# Fitting a helical minibinder to an acylphosphatase

This site on acylphosphatase from Nitrososphaerota posed a problem of mixed chemistry. A helix presented nonpolar side chains among glutamines and positive charges, while neighbouring loops contributed aromatic rings. Covering such a surface buries hydrophobic groups, but it also strips water from polar ones, which then need new partners.

None of these binders was made or assayed, and all structures and binding effects were computed.

Target sequence: MTNQRVRLFVTGRVQGVFFRQSLKAKSIQNNVFGWVKNLPDGRVECVLEGTGDNVSKLVKWAHVGPANSIVENVEIHDEEFNNEFSKFDVLY

Starting binder, 90 residues: SREEAILELVEEYFGDLKREFPISPEKERILRRIKRLILEAVRADAISLTEVLAVFGKVNAAVAAGEDLEPKLRLAERTHREGMRRKANQ

The two are predicted to dock like this:
């Protein structure tokens, strides 16, 4: 079991569709920590830290998004695991 | 704690609804009642995050479609009642 950290940039109809709150709910369910925020350019950015298996579940979900979203692209950047977070925050 | 995270998620969810959608005074009253029922059940440890998300999904769909929220209030009431009943039997 390995620890993983990723940064995602999600493109599409992903703001104003509860993407951030849905991702937070998924992170609570899967013990993934980090944060998510809307970017001024219309994308959603997040950082996810946790076990590789649990982070992978959230990355897979991010390609689908909540029911009212249209996810066009998920840009994935692997980062060094830092054990930086103890909760998952929606940033504004 | 997990409970605190879920309570925070509930607050954020209803806050974002009000910021992102035009909500009539009647619909706002219904949303406040739904929120109160969910928060109460979460604080009592009577419903799971899965049950919270099920209610959110129905509320999302109705708000996005401009639909009546009374059926979603009835759903929240059932979810609350059933959760509290199960908790009382522990």
């Amino acid at each position: 079991m390995t620890n993983q950290r990723v940064r995602l940039f999600v493109t599409g109809r992903v703001q104003g569709v509860f993407f951030r709150q849905s991702l937070k709910a998924k992170s609570i369910q899967n013990n993934v920590f980090g944060w998510v925020k809307n970017l001024p350019d219309g994308r959603v950015e997040c950082v996810l830290e946790g076990t590789g298996d649990n982070v992978s579940k959230l990355v897979k979900w991010a390609h689908v998004g909540p029911a009212n979203s249209i996810v066009e692209n998920v840009e994935i950047h692997d980062e060094e695991f830092n054990n930086e977070f103890s909760k998952f925050d929606v940033l504004y | 704690s997990r409970e605190e995270a879920i309570l925070e998620l509930v607050e954020e969810y209803f806050g974002d609804l009000k910021r992102e959608f035009p909500i009539s005074p009647e619909k706002e009253r219904i949303l406040r009642r739904i929120k109160r029922l969910i928060l109460e059940a979460v604080r009592a440890d009577a419903i799971s995050l899965t049950e919270v998300l099920a209610v959110f999904g129905k509320v999302n769909a109705a708000v996005a479609a401009g639909e009546d929220l009374e059926p979603k209030l009835r759903l929240a009431e059932r979810t609350h009642r059933e959760g509290m009943r199960r908790k009382a039997n522990q």

In the starting model, the binder's first helix ran along target R20, Q21, K24, A25 and I28 and reached target V90 and Y92. Its third helix met target F18, A25, I28 and Q29. Each round applied one edit to the parent, meaning the best binder so far, and only improvements were carried forward.

## Round 1: E8K

Binder E8, in the first helix, formed a salt bridge with target K24 while lying near the like charge of target D89. With E8K applied, predicted binding went down sharply. The variant had no reliable placement on the target. Reversing the charge probably turned attraction to K24 into repulsion, outweighing any relief near D89.

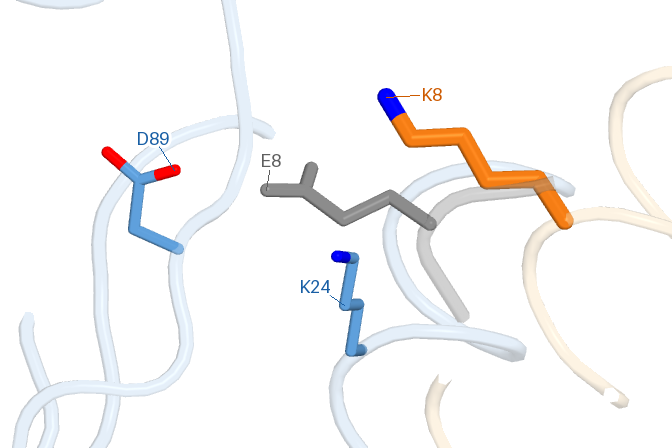
E8K is shown with the old side chain in gray, the new one in orange, and target K24 and D89 in blue. Here and below, any dashes link polar atoms that lie close in one sampled model; the text goes by what most predictions agree on, which may be fewer bonds.

## Round 2: L17G

Binder L17, further along that helix, rested against target F18. L17G was predicted to be detrimental relative to the parent. Glycine made no lasting contact, and although some contacts formed elsewhere, binder D16 lost its salt bridge to target R20. Glycine's flexibility may have loosened the helix.

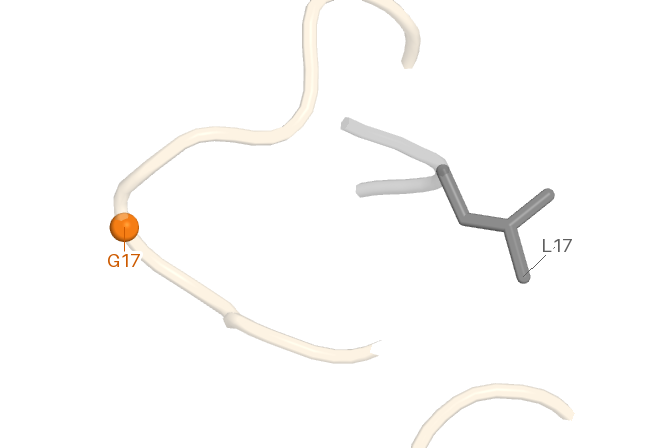
L17G is shown with the old binder laid onto the new pose and no target residue close enough to draw.

## Round 3: L9D

Binder L9, in the first helix, nestled among target Q21, K24, A25 and I28. In silico, L9D lowered affinity greatly. No dependable complex emerged, plausibly because burying a carboxylate against a largely nonpolar patch carries a heavy desolvation cost.

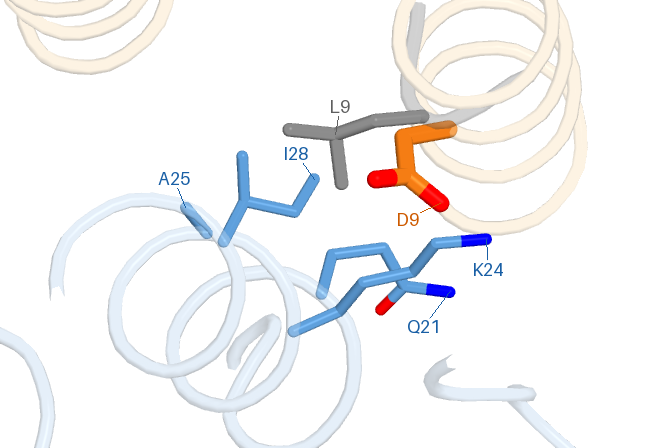
L9D is laid onto the parent's pose beside target Q21, K24, A25 and I28.

## Round 4: Y13F

Binder Y13, a helical turn further on, leaned on target F18. The Y13F variant seemed, in the model, to bind more strongly than the parent, and it replaced that design.

F13 touched both F18 and Q21 of the target. Binder L53 and F56 now reached target F18, and binder L49 reached target A25. In exchange, binder L9 and D16 stopped packing against target Q21, and binder L17 left target F18. Removing the hydroxyl may have made the ring easier to bury and let the third helix settle closer.

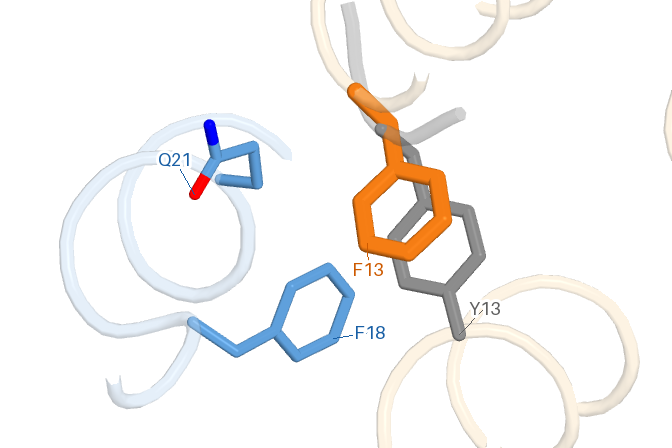
Y13F is shown with target F18 and Q21.

## Round 5: F56L

Binder F56, in the third helix, now lay against target F18. Once F56L was in the sequence, predicted affinity was much higher, and Y13F+F56L became the parent. Leucine kept the contact, and binder E8 gained a salt bridge to target K87. A smaller, more flexible side chain perhaps fitted the target's ring better, although the contacts did not clearly explain so large a gain.

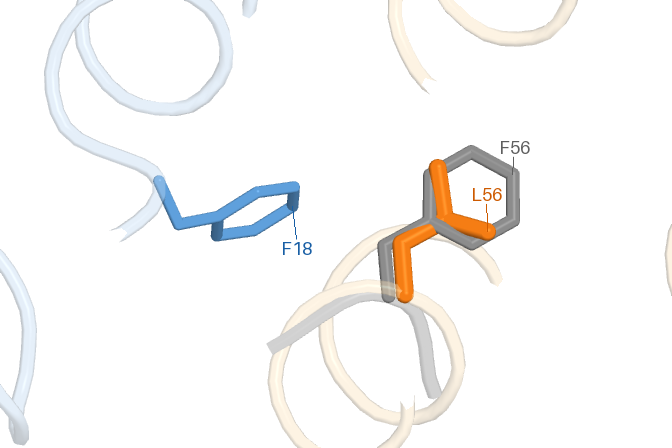
F56L is shown beside target F18.

## Round 6: L9W

In this parent, binder L9 contacted target K24 and A25. When L9W was applied, computed binding went down.

Tryptophan spread across target F18, Q21, K24, A25 and I28 and hydrogen-bonded to the Q21 backbone, while binder T50 gained a hydrogen bond to target Q29. However, binder E8 lost both salt bridges, and binder R2 left target I28. The bulky ring apparently made its contacts at its neighbours' expense.

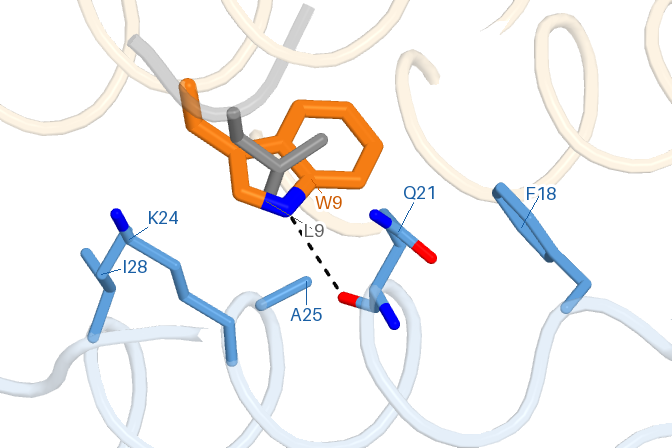
L9W is shown among target F18, Q21, K24, A25 and I28.

## Round 7: L53W

Binder L53, in the third helix, touched target F18 and A25. L53W was predicted to be highly detrimental relative to the parent. The model found no convincing arrangement, suggesting that an indole ring was too large for this space.

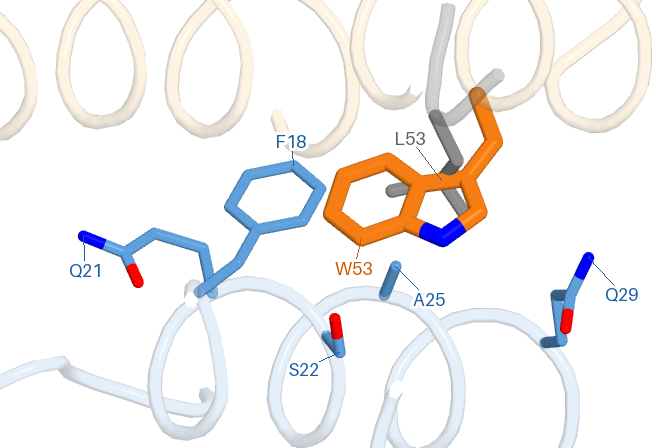
L53W is shown with target F18, Q21, S22, A25 and Q29.

## Round 8: D16Y

Binder D16, in the first helix, formed a salt bridge with target R20 and hydrogen bonds with target Q21 and Y92. In silico, D16Y reduced affinity steeply. Tyrosine lay against Q21 and Y92 but made none of those polar bonds, and binder E20 also lost its bridge to target R20. Ring packing was presumably a poor substitute for the carboxylate's network.

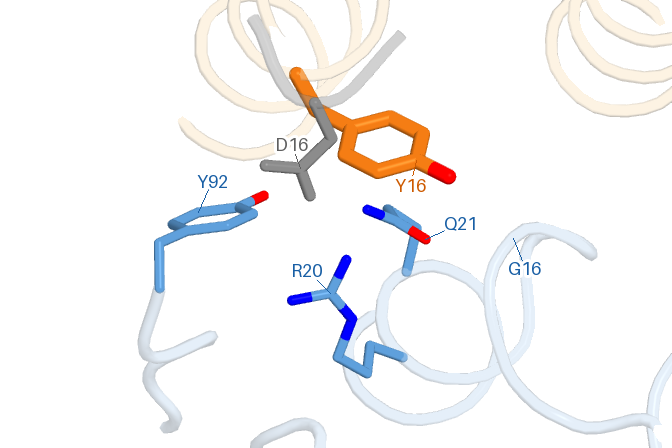
D16Y is shown with target G16, R20, Q21 and Y92.

## Round 9: L9A

L9A shortened the binder leucine that met target K24 and A25. The modelled variant appeared to bind far less strongly than the parent. Its position on the target was uncertain, and a lone methyl group probably left the space underfilled.

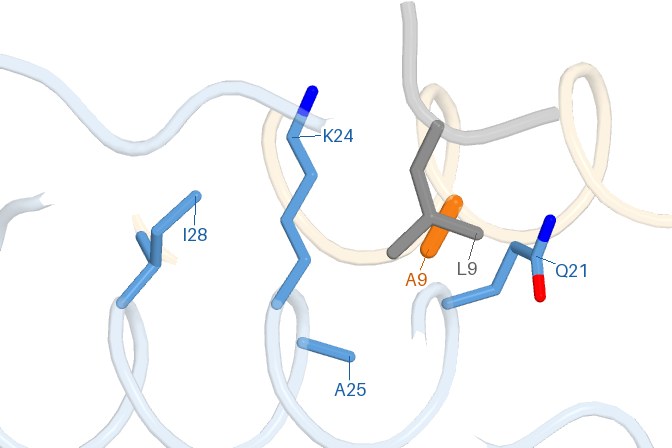
L9A is shown facing target Q21, K24, A25 and I28.

## Round 10: L56V

Binder L56 sat against target F18. Once L56V was in place, expected affinity was much lower. Valine still touched the ring, but binder E8, F13 and F21 lost contacts with target K87, Q21 and G16, respectively. Being shorter and branched nearer the backbone, valine may have reached its partner only by shifting the interface.

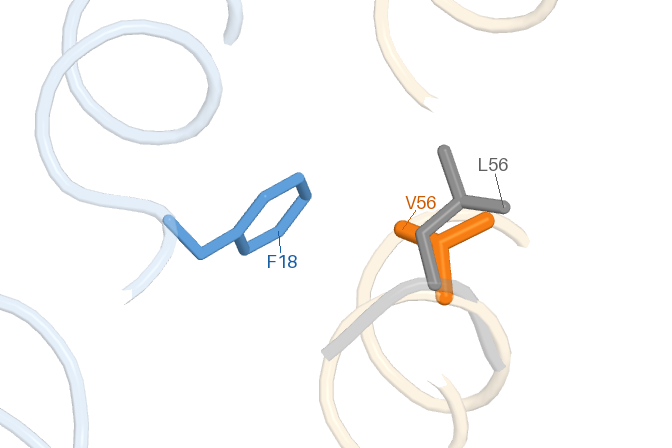
L56V is shown next to target F18.

## Round 11: E8P

Binder E8 now paired with both K24 and K87 of the target. With E8P applied, predicted binding fell steeply, and no trustworthy pose remained. Proline removed the negative charge and, lacking a backbone amide hydrogen, probably disturbed the helix too.

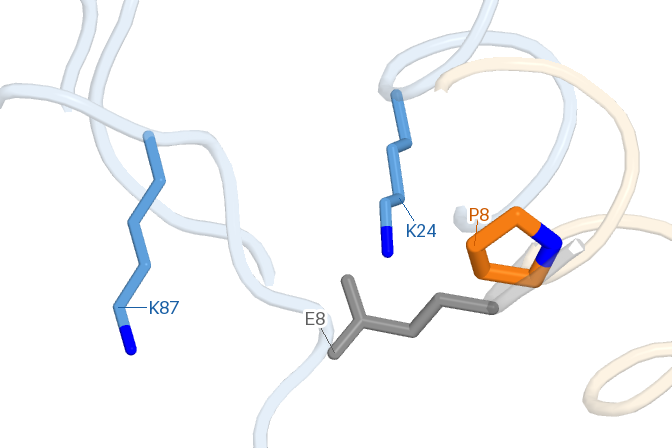
E8P is shown with target K24 and K87.

## Round 12: E20W

Binder E20, at the end of the first helix, formed a salt bridge with target R20. By prediction, E20W was detrimental compared with the parent. Tryptophan settled on target Q15 and G16, while binder F21 lost its contact with G16 and binder N60 lost its hydrogen bond to that residue's backbone. The new packing seemingly did not repay the lost polar bonds.

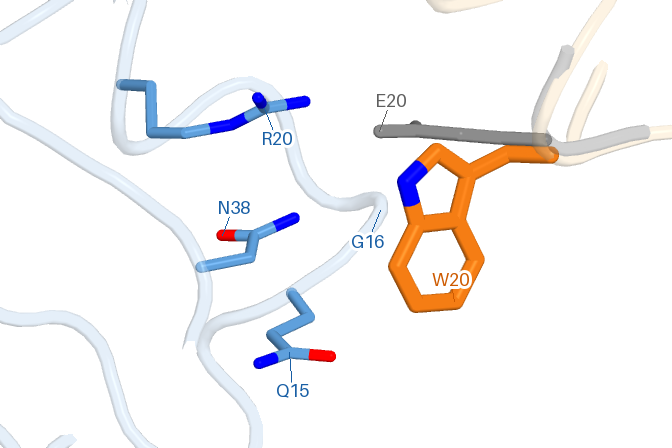
E20W is shown near target Q15, G16, R20 and N38.

## Round 13: L9Y

L9Y put a phenol ring where the binder's leucine touched target K24 and A25. In silico, it lowered affinity severely. The binder could not be placed reliably, perhaps because a flat, rigid ring fitted poorly where a branched chain had sat.

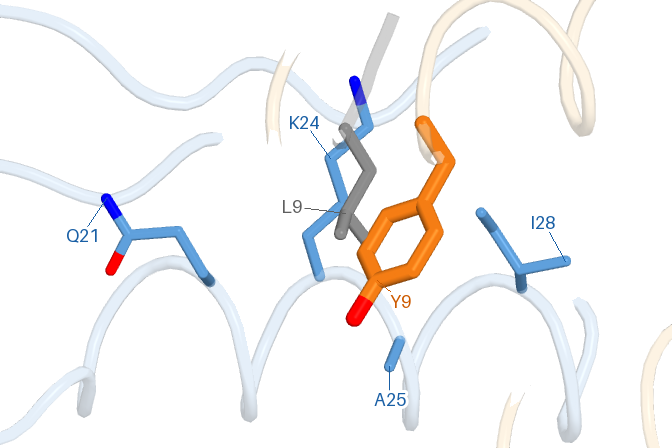
L9Y is shown with target Q21, K24, A25 and I28.

## Round 14: I6R

Binder I6, in the first helix, only grazed target I28. The I6R variant appeared in the model to bind far more weakly than the parent. Arginine found no stable partner, and binder R2, E8 and L9 lost contacts with target I28, K87 and K24, respectively. Isoleucine may have supported the binder's own packing, holding those residues in position.

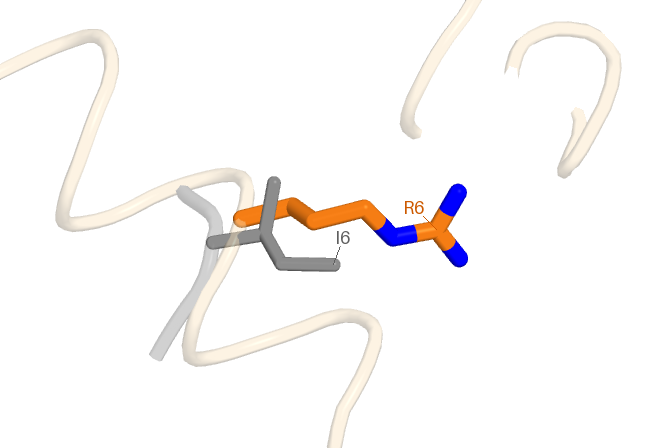
I6R is shown with no target residue near enough to draw.

## Round 15: E20N

E20N replaced the binder glutamate paired with target R20 with a shorter, neutral amide. Once it was in the sequence, computed affinity was much lower. Asparagine merely brushed target G16 and R20. Like tryptophan, it gave up the salt bridge, but it offered little packing in return, which may explain the larger drop.

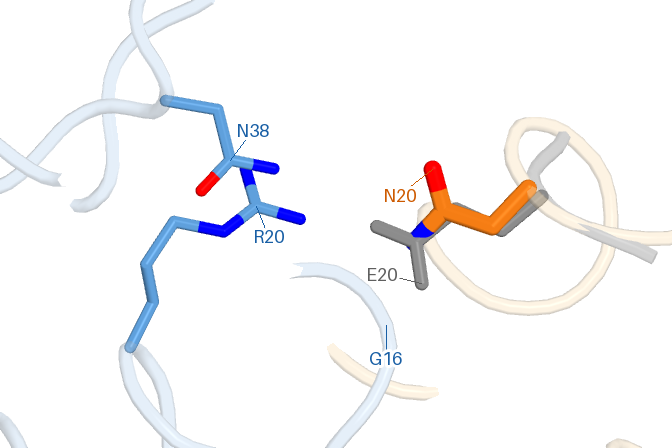
E20N is shown beside target G16, R20 and N38.

## Round 16: L9F

L9F offered target K24 and A25 a purely nonpolar ring in place of the binder's leucine. When it was applied, predicted binding dropped sharply, with no well-defined complex. Hydrophobicity alone therefore seemed insufficient here. Why the still larger tryptophan suffered less remained uncertain, though its backbone hydrogen bond may have helped.

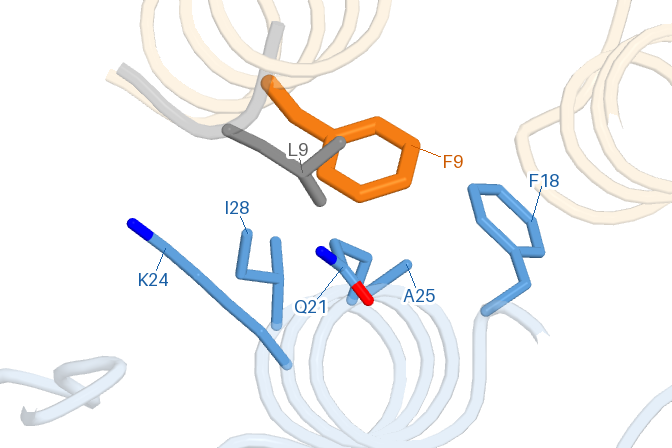
L9F is shown among target F18, Q21, K24, A25 and I28.

## Round 17: R2V

Binder R2, at the start of the first helix, rested on target I28. R2V was predicted to be roughly neutral relative to the parent and was not kept. Valine scarcely reached I28, suggesting that this peripheral contact contributed little.

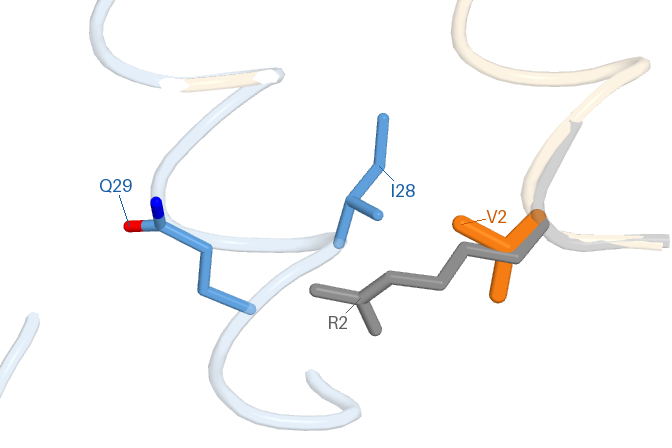
R2V is shown near target I28 and Q29.

## Round 18: L53V

L53V trimmed the binder leucine touching target F18 and A25. In silico, it raised affinity, and the edit was kept. Valine retained the F18 contact and gave up A25. Taken with the tryptophan result, this suggested a crowded position, although no new contact accounted for the gain.

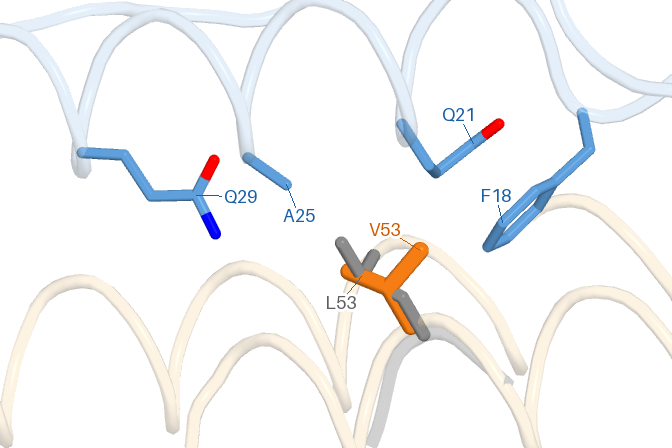
L53V is shown with target F18, Q21, A25 and Q29.

## Y13F+L53V+F56L

The best design carried Y13F+L53V+F56L. Its interface was modelled with confidence, and its predicted binding was far better than that of the starting binder.

Final sequence: SREEAILELVEEFFGDLKREFPISPEKERILRRIKRLILEAVRADAISLTEVVAVLGKVNAAVAAGEDLEPKLRLAERTHREGMRRKANQ

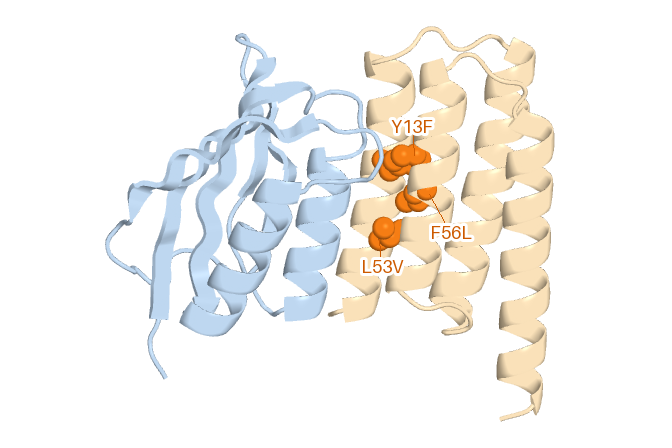
The final complex shows the target in pale blue and the binder in pale orange, with the side chains changed by Y13F+L53V+F56L as orange spheres.

## What this target wants from a binder

The predictions favored a closely fitted nonpolar centre. Against target K24 and A25, binder position 9 did best with leucine, ahead of small, charged and aromatic replacements. Around target F18, the preferred binder residues were phenylalanine at 13, valine at 53 and leucine at 56.

Beside that centre, the predictions favored acidic binder residues: E8 facing target K24 and K87, and D16 and E20 facing target R20. Binder A5, E12, R19, F21, L49 and N60 also made contacts but were never varied, so their preferences remained unknown. Binder position 2 tolerated valine.

The models argued against glycine at binder position 17, proline or lysine at 8, arginine at 6 and a bulky ring at 53. They also disfavored trading salt bridges for aromatic packing, even when the new ring touched more of the target.